# Nanobody design review: a DUF3077 domain-containing protein from Pseudomonas

The starting design is a 121-residue nanobody that sits against a helical stretch of its target, a DUF3077 domain-containing protein from Pseudomonas. All structures and binding outcomes here are computed predictions, not measurements.

Target sequence: MDDQASTVADTLELLHLKQVAIRAALEELSLWVSHRGSVHIHENVMAALAILDIHAEAISSGLERLRA

Starting design: QVQLVESGGGLVQAGGSLRLSCAASGYTSNIVLYGWFRQAPGKEREGVAAMEVADGLTLYADSVKGRFTISRDKGKNTVYLQMDSLKPEDTATYYCAARALEPDGGFEFHWGQGTQVTVSS

Modelled complex:
């Protein structure tokens, strides 16, 4: 049971890190789009990423509790 | 097609409370999320609270969790942000936002004009 819990925590951490990397890539692409004149698309993406950031805070806090 | 109008901002002392309102009018049937964002001078706009329309799931930034509550009155088509135990760092312009699903699978955010909240120490 403790080995399963540790495996779950490790797996969730990898998923969180993957989400963080995808978020960074989306922001870079969104900035590139903005520099090409599509400022409206950029603003929509950044608003969506701001909501994702709230989810990421909750995930990070949960991972800390699982590891504590 | 949706219009959002915030109200309820103002000056309040630290420890006080305010309730912000966001009246939605126009076409709202494709709205999937309502949210509150804030922006302090010199800072990027940040998400504060959100509510998914379909299941009522609410989300809060860590900095406001336990102090702020997002709620919605479907009959009045109004979204609220109850802000308790206010701190000077909560000082910002607060914006109501709605995310609409478009027929082509994309999405669009609609914004209110913003309402100022100032918390004095």
């Amino acid at each position: 049971m403790d080995d399963q819990a540790s495996t779950v925590a490790d797996t969730l951490e990898l998923l969180h890190l993957k989400q963080v990397a995808i978020r960074a890539a989306l922001e870079e692409l969104s900035l590139w789009v903005s520099h090409r004149g599509s400022v409206h698309i950029h603003e929509n993406v950044m608003a969506a990423l701001a909501i994702l950031d709230i989810h990421a805070e909750a995930i990070s806090s949960g991972l800390e509790r699982l590891r504590a | 097609q949706v219009q959002l109008v915030e109200s309820g901002g103002g000056l309040v002392q630290a420890g006080g409370s305010l309730r912000l309102s966001c009246a939605a009018s126009g076409y709202t049937s494709n709205i999937v999320l309502y949210g509150w964002f804030r922006q302090a001078p010199g800072k990027e706009r940040e998400g504060v609270a959100a509510m998914e329309v379909a299941d009522g799931l609410t989300l809060y930034a860590d900095s406001v969790k336990g102090r702020f509550t997002i709620s919605r009155d479907k009959g009045k088509n109004t979204v609220y942000l109850q802000m308790d135990s206010l701190k000077p760092e909560d000082t910002a312009t607060y914006y109501c936002a709605a995310r609409a699903l478009e027929p082509d699978g994309g999405f669009e955010f609609h914004w209110g004009q913003g309402t100022q909240v100032t918390v004095s120490s």

Numbering runs sequentially along each chain rather than following an antibody scheme. Edits are always to the binder.

In the binder's CDR3, Phe107 lies against target Asn44 and Ala48, and Glu108 hydrogen-bonds to target His40 and Asn44. Phe109 covers target Ala47 and Ala48 while its backbone hydrogen-bonds to target Asn44. From the framework, Phe37 meets target Ala47 and Ile51, and Trp111 also meets that alanine. Farther along, CDR2 Leu59 rests on target His55, and framework Asp62 makes a backbone hydrogen bond to target Glu57, bringing like charges close together.

## Phe107 to Tyr

Predicted affinity with Phe107 to Tyr is diminished versus the starting design. The edit adds a hydroxyl to the ring lying against target Asn44 and Ala48. The variant has no reliable pose, so contacts cannot explain the loss.

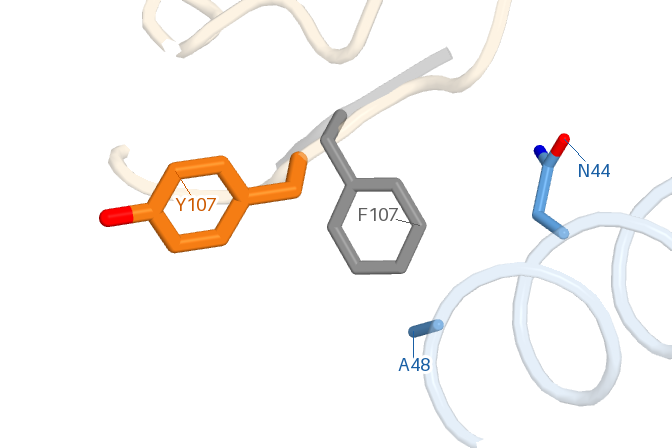
Phe107 to Tyr beside target Asn44 and Ala48, with the old side chain gray, the new one orange and target residues blue. The close-ups each come from a single predicted structure, whose polar contacts are dashed; the text goes by what most predictions agree on, which may be fewer bonds.

## Leu59 to His and Phe109 to Leu

In silico, Leu59 to His with Phe109 to Leu should lower affinity sharply. A more polar group replaces the leucine at target His55, and the ring over target Ala47 and Ala48 disappears. No dependable placement emerges, and either edit could be responsible.

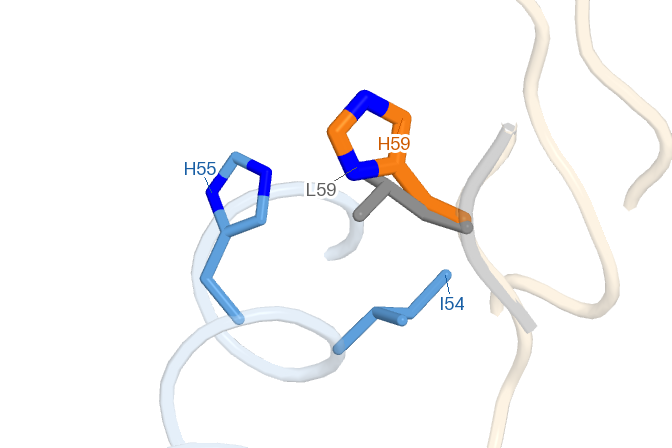
Leu59 to His, laid onto the earlier design's pose, near target Ile54 and His55.

## Thr58 to Ala, Leu59 to Phe and Gly106 to Trp

With Thr58 to Ala, Leu59 to Phe and Gly106 to Trp, interaction with the target is predicted to be favoured. Binder position 58 makes no lasting contact before or after. Phe59 keeps target His55 and also reaches target Ala58, while CDR3 Trp106 grazes target Ile41 and Asn44, where glycine had no stable contact.

Elsewhere, Phe107 gains a backbone hydrogen bond to target Asn44, Glu108 loses its bond to that residue, and Phe109 extends to target Ile51. Broader coverage of the helix plausibly helps, though no single edit can take the credit. This variant becomes the current lead.

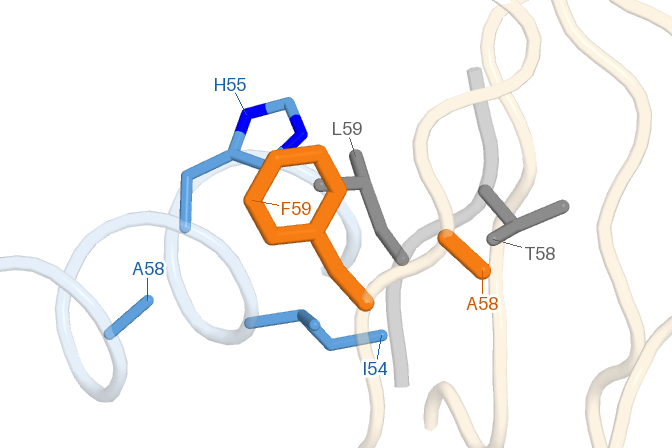
Leu59 to Phe and Thr58 to Ala, with target Ile54, His55 and Ala58.

## Arg99 to Gln and Phe107 to Tyr

Predicted affinity with Arg99 to Gln and Phe107 to Tyr stays about level with the current lead. CDR3 position 99 gives up a faint contact with target Ala48, Tyr107 keeps the backbone bond to target Asn44, and Trp106 settles onto that asparagine. Tyrosine may be tolerated in this setting because the bond needs no particular side chain. Neither edit is kept.

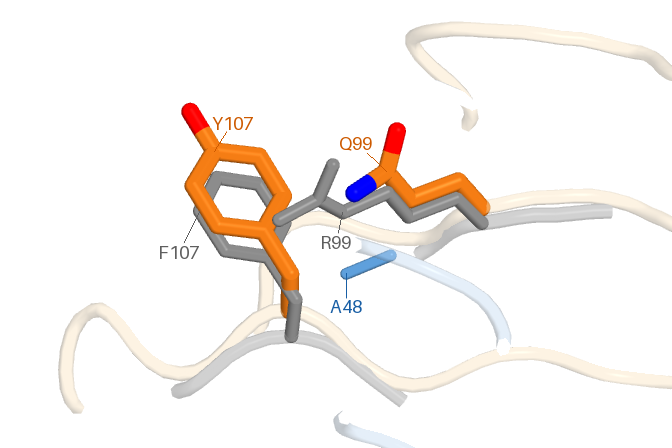
Phe107 to Tyr and Arg99 to Gln, with target Ala48.

## Phe59 to Ala and Phe109 to Leu

In silico, Phe59 to Ala with Phe109 to Leu should greatly reduce affinity. One ring covered target His55 and Ala58, the other target Ala47, Ala48 and Ile51. The variant finds no convincing pose, probably because smaller side chains leave too little nonpolar surface buried.

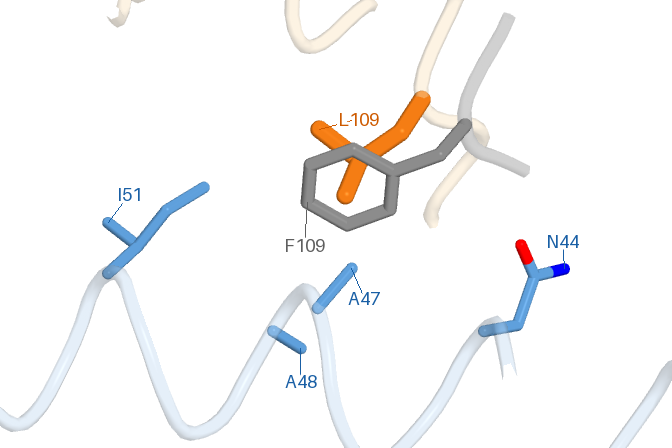
Phe109 to Leu, with target Asn44, Ala47, Ala48 and Ile51.

## Arg99 to Lys and Phe109 to Pro

Under Arg99 to Lys and Phe109 to Pro, interaction is predicted to be strongly disfavoured, and the pose is unresolved. Lysine keeps the charge of an arginine that only brushed target Ala48. Proline is the likelier culprit, since it removes the aromatic ring and constrains a backbone that bonded to target Asn44, but the edits are not separated.

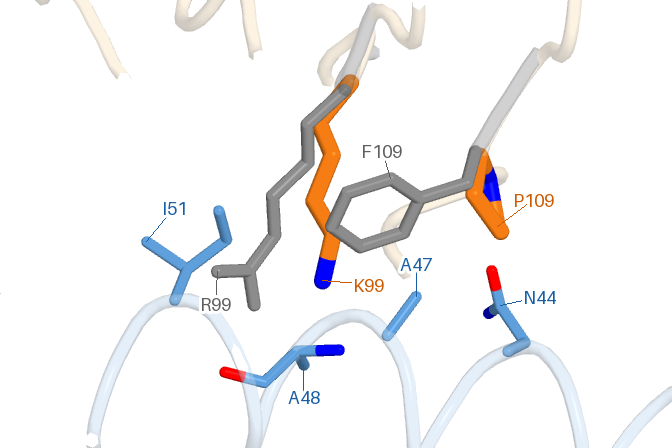
Phe109 to Pro and Arg99 to Lys, laid onto the earlier design's pose, with target Asn44, Ala47, Ala48 and Ile51.

## Leu33 to Val

Predicted affinity with Leu33 to Val falls below that of the current lead. In CDR1, leucine rests against target Ile51, whereas valine holds no consistent contact. The shorter side chain appears to lack the reach.

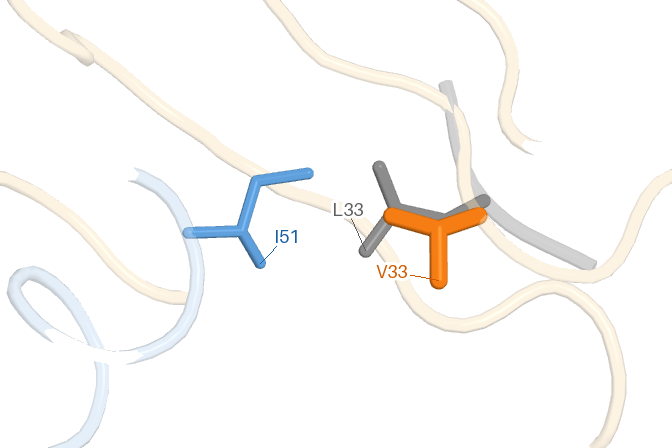
Leu33 to Val beside target Ile51.

## Phe59 to Leu, Trp106 to Ser and Phe107 to Tyr

In silico, Phe59 to Leu, Trp106 to Ser and Phe107 to Tyr together should lower affinity. Leu59 retains target His55 but loses target Ala58, and Ser106 gives up the light contacts with target Ile41 and Asn44. Tyr107 preserves the backbone bond. The result is consistent with the large rings at 59 and 106 contributing, without isolating either.

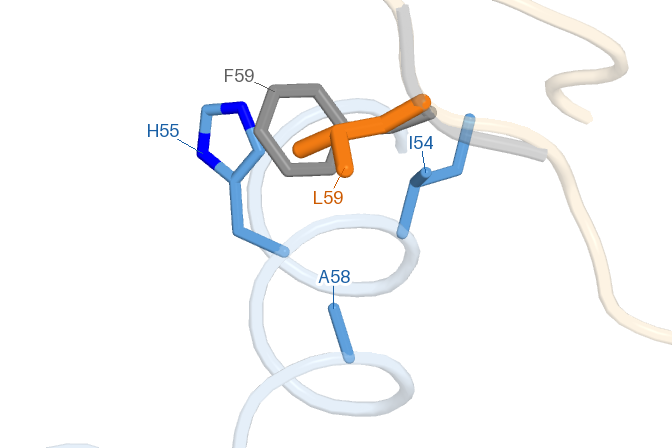
Phe59 to Leu, with target Ile54, His55 and Ala58.

## Leu33 to Gln and Phe107 to Gln

With Leu33 to Gln and Phe107 to Gln, the modelled interaction is favoured. Gln33 touches target Ile51 more lightly than leucine did, Gln107 keeps the backbone bond to target Asn44, and Trp106 now sits more fully against that asparagine. These small shifts do not clearly explain the gain, although they show that position 107 can bond without a ring. Both edits enter the current lead.

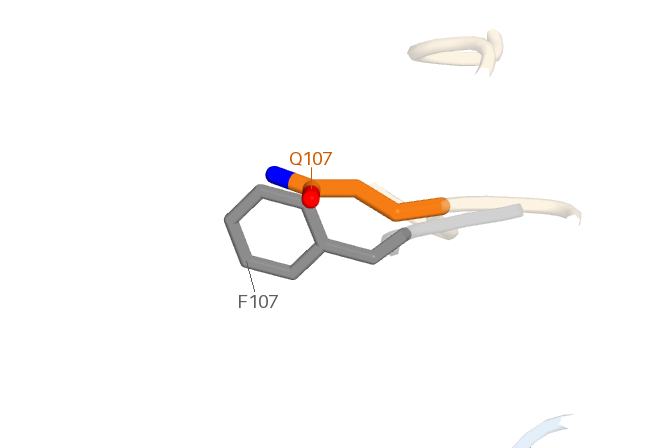
Phe107 to Gln, with no target residue close enough to be drawn.

## Phe109 to Trp

Predicted affinity with Phe109 to Trp drops far below that of the current lead. Tryptophan keeps the backbone bond and the contacts with target Ala47, Ala48 and Ile51, and its larger ring also meets target Asn44. The contacts therefore do not account for the loss. One possibility is that the space fits phenylalanine closely and extra bulk strains it.

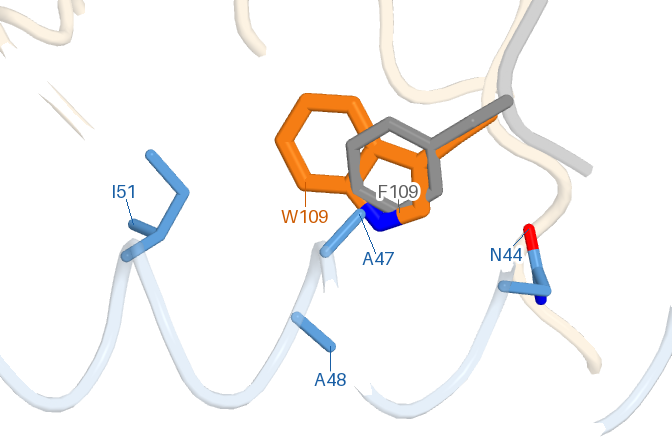
Phe109 to Trp, with target Asn44, Ala47, Ala48 and Ile51.

## Phe59 to Asn and Arg99 to Phe

In silico, Phe59 to Asn with Arg99 to Phe should weaken binding substantially. A small polar amide replaces the ring on target His55, and a rigid ring replaces the flexible arginine, which in the current lead leans on target Ala48. Lost packing or crowding could each matter, but there is no trustworthy pose to distinguish them.

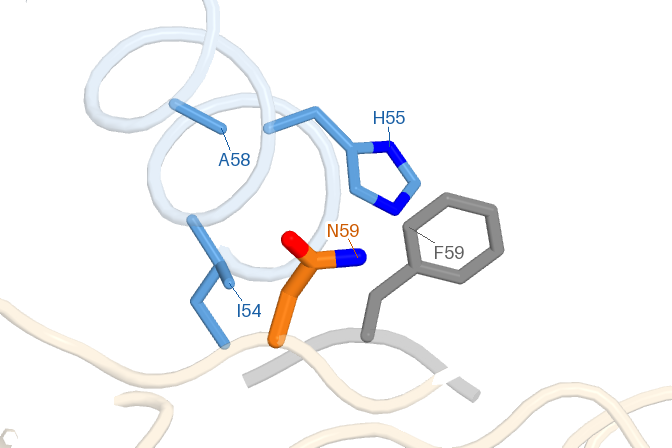
Phe59 to Asn, with target Ile54, His55 and Ala58.

## Ala50 to Gly, Trp106 to Tyr and Glu108 to Asp

Under Ala50 to Gly, Trp106 to Tyr and Glu108 to Asp, interaction is expected to be heavily disfavoured. Each edit trims a contacting side chain: the CDR2 methyl against target Ile51, the ring against target Asn44, and the acid that hydrogen-bonds to target His40. The binder has no settled position, and the loss cannot be apportioned.

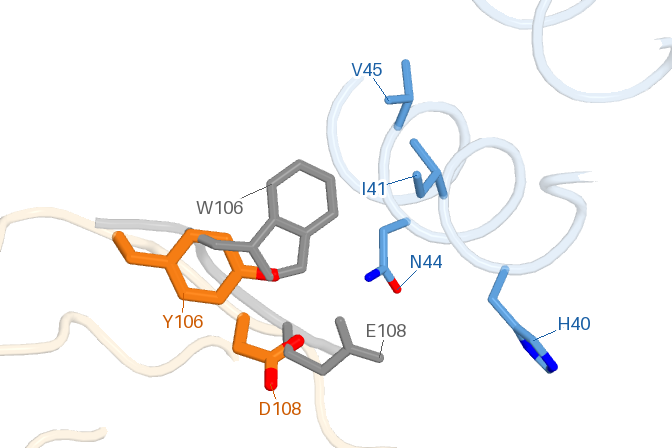
Trp106 to Tyr and Glu108 to Asp, with target His40, Ile41, Asn44 and Val45.

## Ala50 to Arg

Predicted affinity with Ala50 to Arg is much diminished versus the current lead. Alanine fits against target Ile51, while the arginine variant cannot be placed with confidence. A long, charged side chain is probably hard to accommodate against this nonpolar surface.

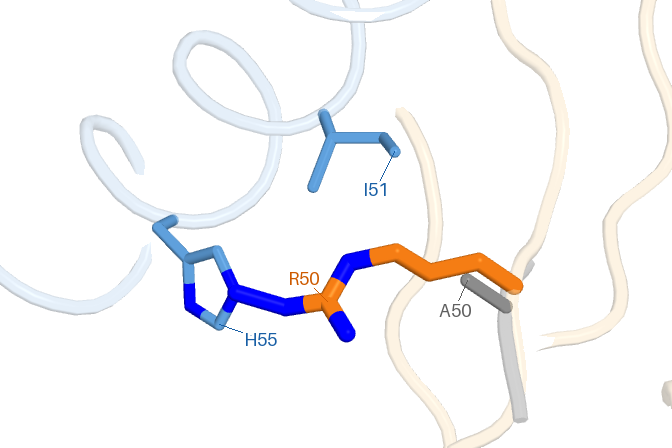
Ala50 to Arg near target Ile51 and His55.

## Ala50 to Pro

In silico, Ala50 to Pro should raise affinity for the target. Proline keeps the contact with target Ile51 and adds one with target Ile54. Its compact, nonpolar ring seems to fill the space by these isoleucines better than a methyl does. This variant becomes the current lead.

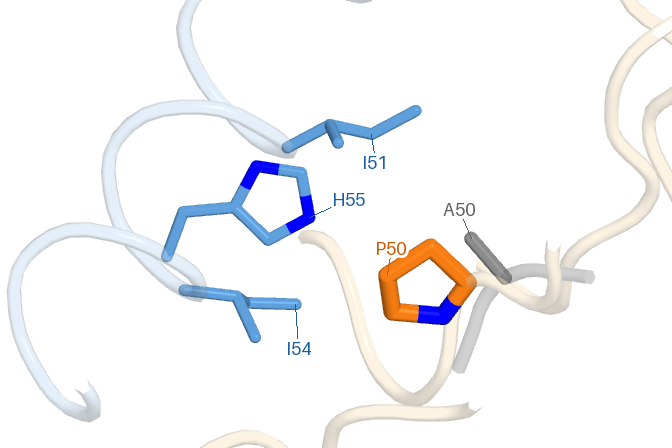
Ala50 to Pro, with target Ile51, Ile54 and His55.

## Pro50 to Ile, Trp106 to Gln and Phe109 to Ile

With Pro50 to Ile, Trp106 to Gln and Phe109 to Ile, the computed interaction is strongly disfavoured. A bulkier, branched side chain replaces the proline at target Ile51 and Ile54, and the rings against target Asn44 and the Ala47, Ala48 and Ile51 patch are both removed. No credible pose results. Positions 50 and 109 remain hydrophobic, so hydrophobicity there does not suffice in this combination.

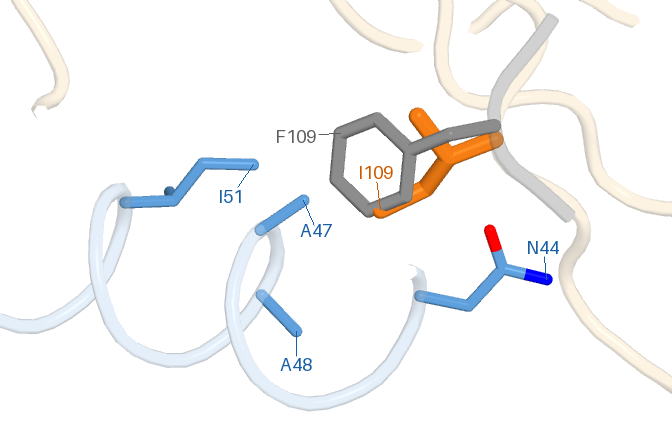
Phe109 to Ile, with target Asn44, Ala47, Ala48 and Ile51.

## Pro50 to Lys, Arg99 to Lys and Phe109 to Val

Predicted affinity with Pro50 to Lys, Arg99 to Lys and Phe109 to Val is far below that of the current lead. The edits put a charge where proline met target Ile51 and Ile54, alter the side chain on target Ala48, and shrink the cover over the central nonpolar patch. The pose is uncertain, but the loss resembles earlier ones involving a charge at 50 or a replacement at 109.

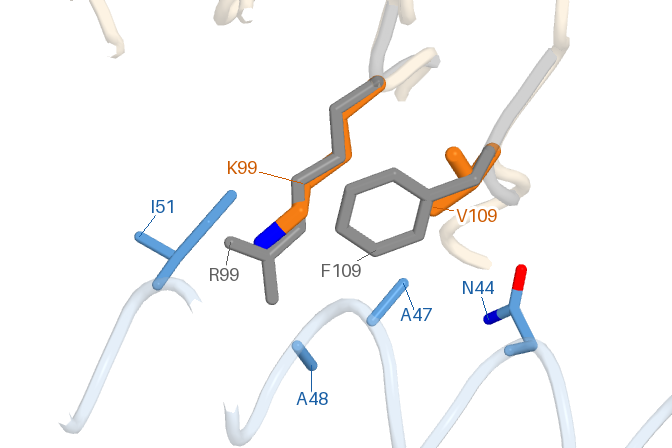
Phe109 to Val and Arg99 to Lys, laid onto the earlier design's pose, with target Asn44, Ala47, Ala48 and Ile51.

## The resulting design

The best design overall is the Ala50 to Pro variant, which also carries Leu33 to Gln, Thr58 to Ala, Leu59 to Phe, Gly106 to Trp and Phe107 to Gln. It is predicted to bind far better than the starting design, with moderate confidence in the modelled interface.

Final design: QVQLVESGGGLVQAGGSLRLSCAASGYTSNIVQYGWFRQAPGKEREGVAPMEVADGLAFYADSVKGRFTISRDKGKNTVYLQMDSLKPEDTATYYCAARALEPDGWQEFHWGQGTQVTVSS

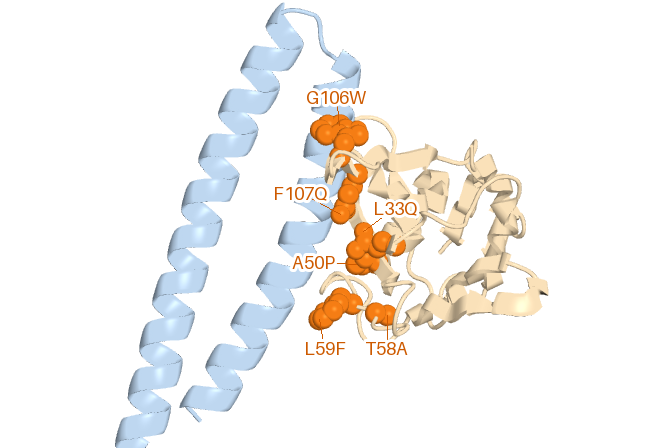
The whole final complex, with the target pale blue, the binder pale orange and side chains that differ from the start as orange spheres.

## What this target wants from a binder

The predictions favour closely fitted nonpolar cover over target Ala47, Ala48, Ile51 and Ile54. Binder Phe109 is central: every variant replacing it fares far worse, though only tryptophan is tested alone. Position 50 favours a compact, uncharged side chain, with proline preferred to alanine. Framework Phe37, Ala61 and Trp111 complete this surface and are untested.

On either side, the favoured designs place large rings, Phe59 on target His55 and Ala58 and Trp106 on target Asn44, although their support comes from combined edits. They also keep backbone hydrogen bonds from binder positions 107 and 109 to target Asn44, and the bond from Glu108 to target His40. Glutamine serves at 107 alongside Gln33, which meets target Ile51 in the final model. Binder Arg99 contacts target Ala48 but appears replaceable by glutamine, and the like-charge pairing of binder Asp62 with target Glu57 remains unexplored.

The predictions argue against replacing Phe109, putting a long charged residue at 50, shortening position 33 to valine, or shrinking the rings at 59 and 106.